Designing a minibinder for an Lcl C-terminal domain-containing protein

The target is an Lcl C-terminal domain-containing protein from Labilithrix luteola, possibly just one domain of it. The site combines a long loop region near its N-terminus with neighboring strands and loops and the C-terminal tail.

Target sequence: MMRRTISARLVLLGLVVTLPTLADADADQYVAFNRQDVHITDFHTHLVWDRRVGPVVTFAEATALCAPNARVPTVKELLTLVDETPHPEYDETTGGLVTKMIDRDAFPATPVDAEYWTSSPSSPNYLFTVDFSTGSTATARYNGASLDKRRLRCVRFQK

Starting minibinder, 65 residues: MPRVRDVDDLEPGEKYFVRARDYRGRRREGYIIFERDDGDYVYFSDYYSRRRGEVDRERALDLLR

The two are predicted to dock like this:
Amino acid sequence: MMRRTISARLVLLGLVVTLPTLADADADQYVAFNRQDVHITDFHTHLVWDRRVGPVVTFAEATALCAPNARVPTVKELLTLVDETPHPEYDETTGGLVTKMIDRDAFPATPVDAEYWTSSPSSPNYLFTVDFSTGSTATARYNGASLDKRRLRCVRFQK
Amino acid sequence: MPRVRDVDDLEPGEKYFVRARDYRGRRREGYIIFERDDGDYVYFSDYYSRRRGEVDRERALDLLR
Repeated sequence: MMRRTISARLVLLGLVVTLPTLADADADQYVAFNRQDVHITDFHTHLVWDRRVGPVVTFAEATALCAPNARVPTVKELLTLVDETPHPEYDETTGGLVTKMIDRDAFPATPVDAEYWTSSPSSPNYLFTVDFSTGSTATARYNGASLDKRRLRCVRFQK
Repeated sequence: MPRVRDVDDLEPGEKYFVRARDYRGRRREGYIIFERDDGDYVYFSDYYSRRRGEVDRERALDLLR
């Protein structure tokens, strides 16, 4: 029985399909070890982001919702989430594509129907906001009469 | 080798094998060093890279098998 080729052919083909290791994952910007994790670590900034987004709120409400373990991001921090490559997402409600300027795998719950609060002053009574549909900044009124409501993504430093 | 059934059974400084799907859905496996549990998060370091990570406590056992 001359079956010298069975093992040799498997060896010569040499293809081993292995799962990527945790070391391979460390090359990525973000890490979440469960798809259902509600937080994600950004290894470029050492920030930990909440992956959830709730309804629009005033800035005072946003601050209270992030406390005590987290806070409203600065404009520089929130801009680090902007992906300059647009990502189309199919919206089953409208039956069409919605463009999002954010890593959709890292932040799957990112509605773009409103801008997002930052804690960074743009002018008296106004703070910078970020628009993830375009990757641009705008402003919103946080103080005084006629307060604006915007979306919120809480952040904290990695401990 | 008993299966870890409670986060309170994790021993600080001990190495654990983990399998997970990362945020892109890719299967990942490797070793972590368990550091601490603060009631909300489980903290660990990657055995190879030494990079620190954390997971929501309620999901930590999913990584351990």

Every structure and binding effect described here is calculated, not measured. Each step alters the parent sequence, the best design so far, and is compared with it. Replacements are always in the binder.

1. What comes of tyrosine in place of Glu29? This strand residue lies against the target's Leu19 and forms backbone hydrogen bonds with Pro20 and Leu22. The replacement is predicted to be neutral and is not kept. Tyrosine retains only the Leu19 contact, so those bonds seem dispensable here.

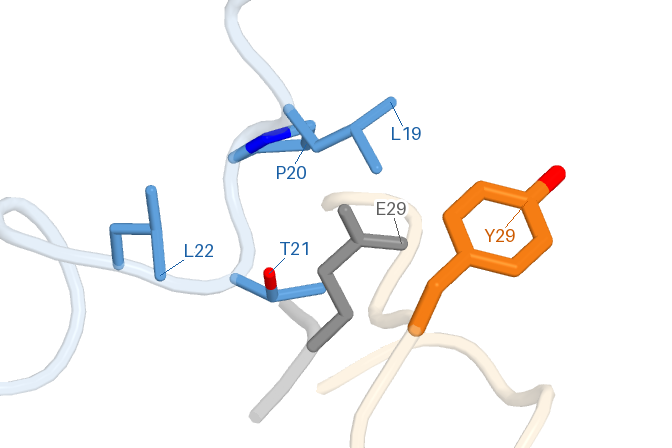
Tyrosine in place of Glu29 near target Leu19 to Leu22, with the old side chain gray, the new one orange and the target blue. In every panel, a dashed line is a polar contact in that particular model; only those that persist from model to model count as bonds in the text.

2. What if tyrosine in place of Glu29 comes with tyrosine in place of Glu54? Glu54, on the fourth strand, touches the target's Val48 and forms a salt bridge with Arg156. This design is predicted to bind more weakly, and its position is uncertain. Since the first replacement alone changes little, the lost salt bridge is a likely cause.

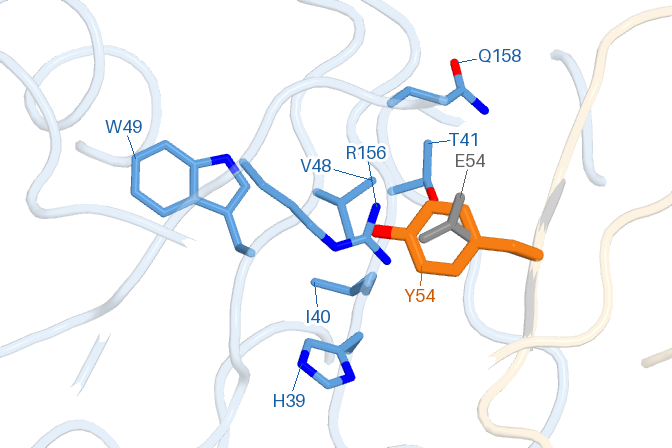
Tyrosine in place of Glu54, overlaid on the parent's pose near target Val48 and Arg156.

3. How about arginine in place of both Tyr23 and Gly25, with phenylalanine in place of Arg28? The loop residue Tyr23 nestles among target residues including Tyr30, Ile40 and Ala106. Gly25 grazes the target's Arg35, and Arg28 pairs with its Asp28. The predicted effect is negative, with no reliable placement. Lost aromatic packing or charge pairing could each be responsible.

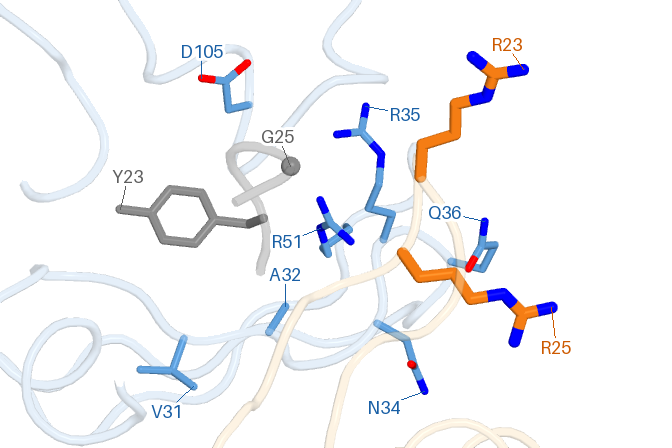
Arginine in place of Tyr23 and Gly25, overlaid on the parent's pose near target Val31, Arg35 and Asp105.

4. Does tyrosine in place of Arg21 help? This first-strand arginine rests against the target's Arg35. The replacement is predicted to impair binding, and the binder's position becomes doubtful. A rigid ring may fit poorly here, though the contacts cannot establish that.

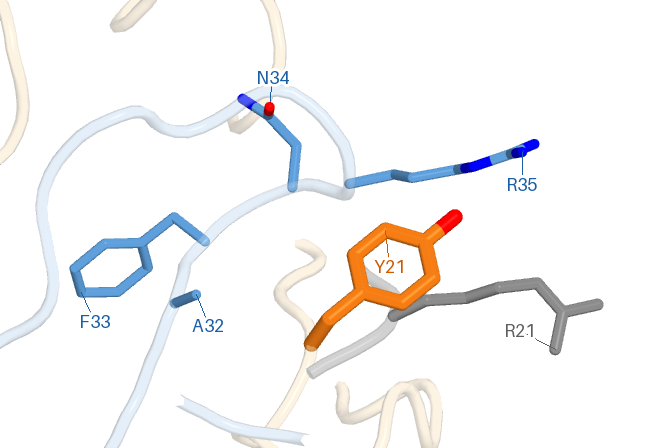
Tyrosine in place of Arg21 near target Phe33 and Arg35.

5. What about phenylalanine in place of Ala20, methionine in place of Asp46 and lysine in place of Asp56? Ala20 scarcely reaches the target's Phe33, while Asp46 and Asp56 sit near the like charges of its Asp26 and Asp37. The modelled interface improves, and this becomes the parent sequence. Phe20 and Met46 both meet the target's Phe33, Lys56 has no lasting contact, and the binder's Arg36 gains a hydrogen bond to the backbone of target Lys159. Nonpolar burial and reduced repulsion probably help, in unknown shares.

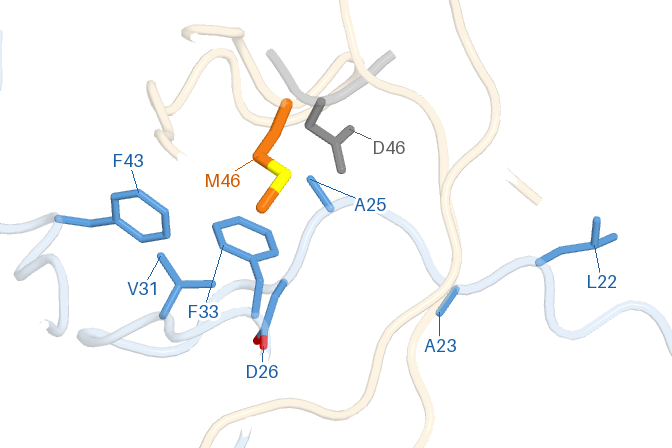
Methionine in place of Asp46 near target Ala23, Asp26 and Phe33.

6. What follows from leucine in place of Tyr23, alanine in place of Arg26 and glutamate in place of Arg28? Tyr23 fills its patch around the target's Tyr30 and Ile40, and both arginines, on the second strand, pair with the target's Asp28. The design is predicted to bind much more weakly and cannot be placed reliably. Plausibly, an acidic surface disfavors losing two positive charges and gaining a negative one, though the missing ring may also matter.

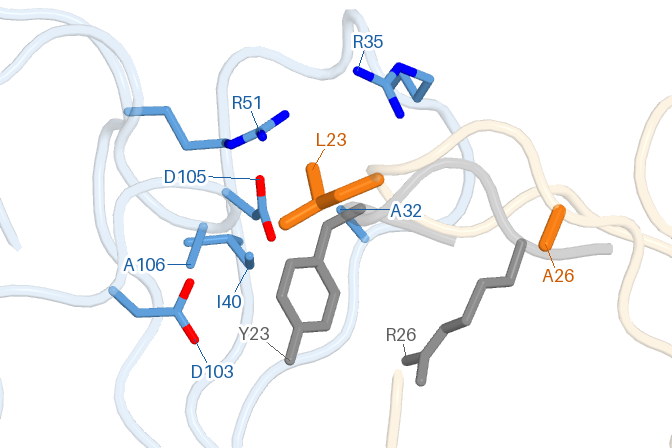
Leucine in place of Tyr23 and alanine in place of Arg26, overlaid on the parent's pose near target Ile40 and Asp105.

7. How does the binder fare with methionine in place of Arg26, glutamine in place of Arg51 and proline in place of Leu63? In order, these residues contact the target's Asp28, Phe43 and Phe33. The predicted effect is strongly negative, and no dependable arrangement emerges. Two positive charges vanish and proline may disrupt the binder's helix, so the blame cannot be assigned.

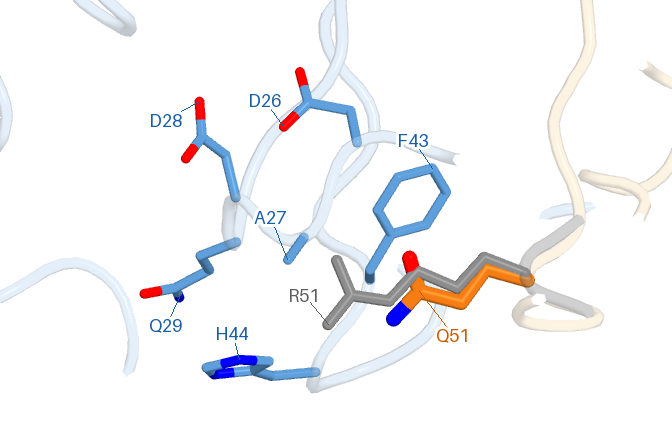
Glutamine in place of Arg51, overlaid on the parent's pose near target Asp26, Asp28 and Phe43.

8. What happens with glutamate in place of Asp22, tyrosine in place of Asp38 and aspartate in place of Glu54? Asp22 lies near the target's Asp28, Asp38 brushes its Lys159, and Glu54 pairs with its Arg156. The modelled interface deteriorates sharply, leaving the binder's position unsettled. Aspartate may be too short for that salt bridge, but the other replacements could contribute.

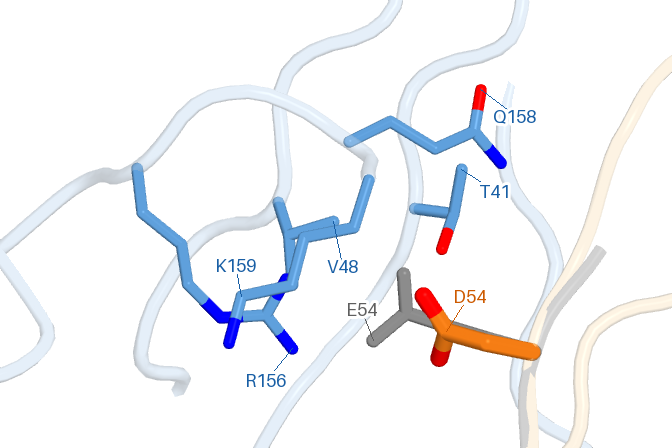
Aspartate in place of Glu54, overlaid on the parent's pose near target Val48 and Arg156.

9. And isoleucine in place of Asp22, alone? The aspartate, on the first strand, faces a like charge in the target's Asp28. The replacement is predicted to be highly deleterious, with no trustworthy placement. The contacts do not explain this; perhaps the aspartate shapes the binder's adjoining loop.

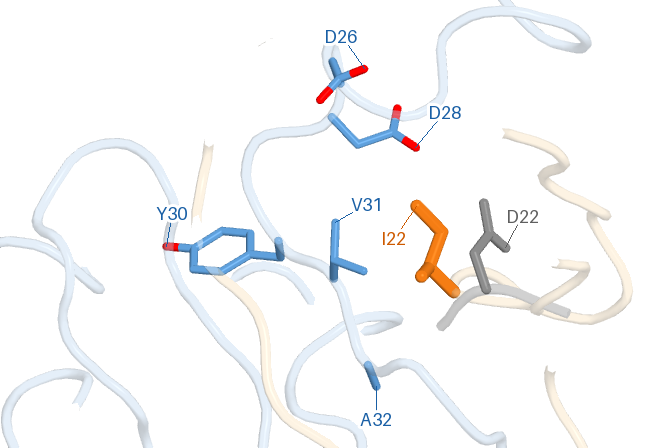
Isoleucine in place of Asp22 near target Asp26, Asp28 and Tyr30.

10. Does glutamine in place of Arg59 matter? This helix residue only skims the target's Asn34 and Asp37. Predicted binding is essentially unchanged, and the parent sequence stays. Glutamine makes the same faint contacts, suggesting that the charge adds little at this stage.

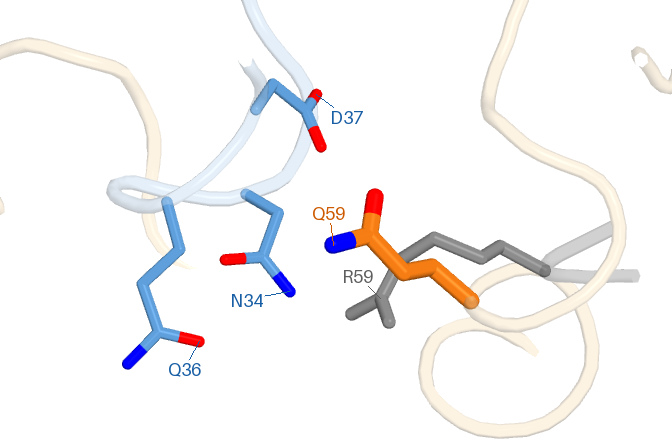
Glutamine in place of Arg59 near target Asn34, Gln36 and Asp37.

11. What of methionine in place of Phe20, glutamate in place of Gly25 and tyrosine in place of Arg52? Phe20 rests on the target's Phe33, Gly25 grazes its Arg35, and the backbone of Arg52 bonds to its Gln158. Together they are predicted to impair binding. Met20 still meets Phe33, Glu25 pairs with Arg35, and Tyr52 adds packing against Gln158. However, the binder's Arg28 loses target Asp28 and its Tyr43 loses target Lys159, which may outweigh those gains.

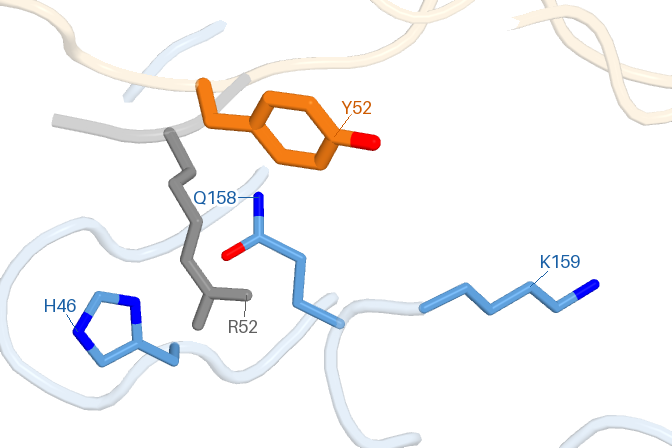
Tyrosine in place of Arg52 near target Gln158 and Lys159.

12. What does valine in place of Ile32 do? This second-strand residue has no consistent contact with the target. The design is predicted to bind much more tightly and becomes the parent sequence. Valine only brushes the target's Phe33. Elsewhere, the binder's Phe20 gains target Ala23, Tyr23 trades target Val31 for Ala32, and Arg26 pairs with target Asp26, while Arg28 loses its salt bridge. The smaller side chain may let the binder settle differently, but the contacts hardly explain so large a gain.

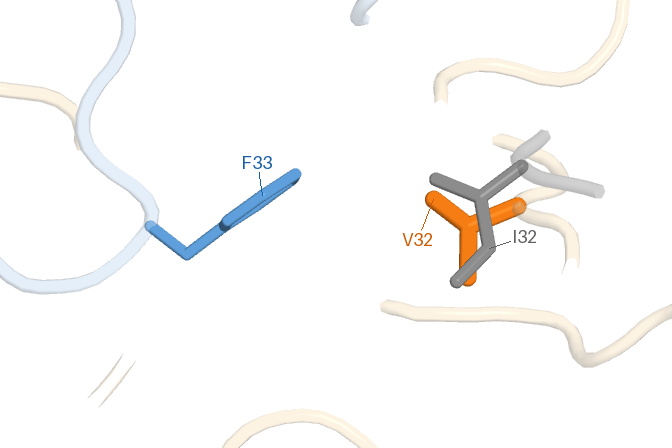
Valine in place of Ile32 near target Phe33.

13. How do histidine in place of Arg24, arginine in place of Met46 and tyrosine in place of Ser49 perform? Arg24 pairs with the target's Asp103 and Asp105, Met46 touches its Ala23, Asp24 and Phe33, and Ser49 hydrogen-bonds to its Asp24. The predicted effect is markedly negative. His24 offers only hydrogen bonds, to target Asp28 and Asp105; Arg46 gains target Asp26 but leaves Phe33; and Tyr49 loses steady contact. One new salt bridge apparently cannot repay these losses.

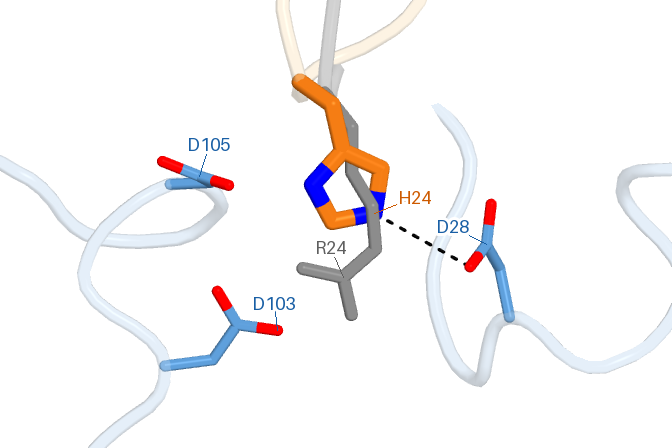
Histidine in place of Arg24 near target Asp28, Asp103 and Asp105.

14. What results from glutamate in place of Arg21 and threonine in place of Val55? Arg21 now barely reaches the target's Phe33 to Arg35, and Val55 lies against its Phe33. The pair is predicted to be beneficial and is carried forward. Glu21 forms a salt bridge with target Arg35, and Thr55 hydrogen-bonds to target Asp37, which the binder's Lys56 backbone and Arg59 also engage. Better polar matching is the likely reason, though neither replacement is isolated.

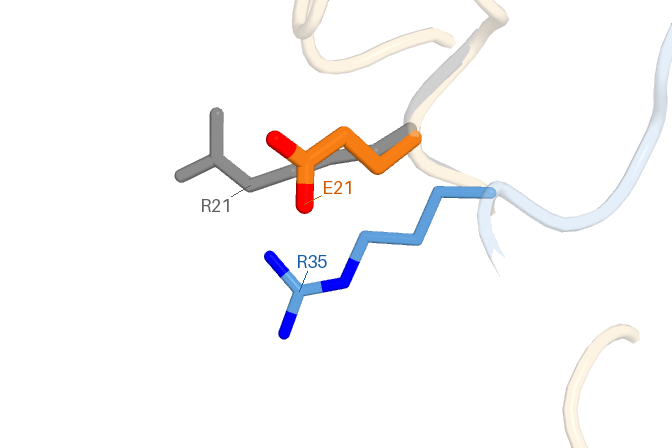
Glutamate in place of Arg21 near target Arg35.

15. What about proline in place of Glu54? The glutamate still touches the target's Val48 and pairs with its Arg156. The replacement is predicted to impair binding severely. Proline keeps Val48 but loses the salt bridge, and the binder's Phe20, Tyr23 and Arg26 each lose a contact. All three replacements at this position fit a need for glutamate's charge and reach, although proline may also distort the strand.

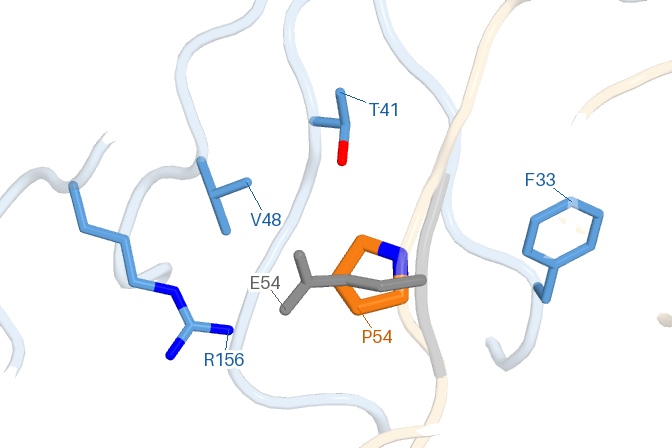
Proline in place of Glu54 near target Val48 and Arg156.

16. What comes of lysine in place of Glu29, glutamate in place of Asp38 and aspartate in place of Met46? Glu29 now touches the target's Pro20 and bonds through its backbone to Thr21 and Ala23. Asp38 brushes the target's Lys159, and Met46 covers its Ala23 and Phe33. The modelled interface deteriorates. Lys29 has no stable contact, Glu38 remains peripheral, and Asp46 only grazes Phe33. Lost nonpolar packing probably contributes, though the effects cannot be separated.

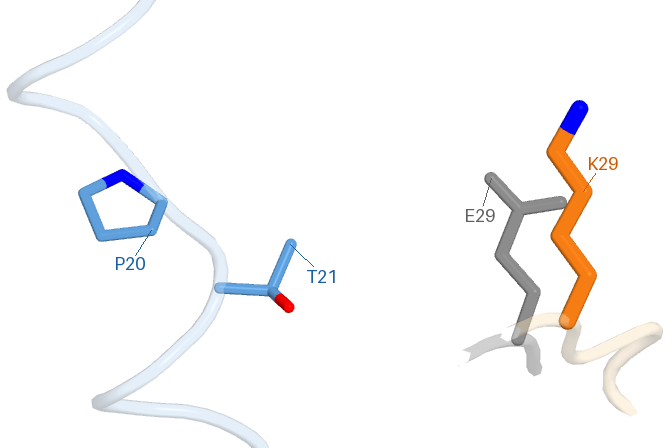
Lysine in place of Glu29 near target Pro20 and Thr21.

The best design comes from step 14 and carries Phe20, Glu21, Val32, Met46, Thr55 and Lys56. It is predicted to bind much more tightly than the start, with a confidently modelled interface.

Final sequence: MPRVRDVDDLEPGEKYFVRFEDYRGRRREGYVIFERDDGDYVYFSMYYSRRRGETKRERALDLLR

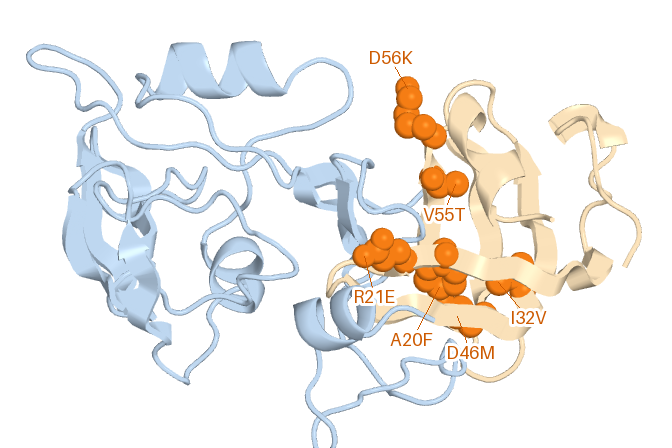
The final complex, with the target pale blue, the binder pale orange and side chains that differ from the start as orange spheres.

What does this target want? The predictions favor nonpolar side chains at binder positions 20 and 46 around the target's Phe33, and tyrosine at 23 against its Tyr30 and Ile40. They favor arginines at 24, 26, 28 and 51 facing the target's acidic loops, glutamates at 21 and 54 opposite its Arg35 and Arg156, and threonine at 55 beside its Asp37. Most of this evidence comes from grouped replacements. Single replacements support valine at 32 and keeping Asp22, despite the nearby like charge. The predictions argue against tyrosine at 21, charge at 46, and shortening or neutralizing the binder's Glu54.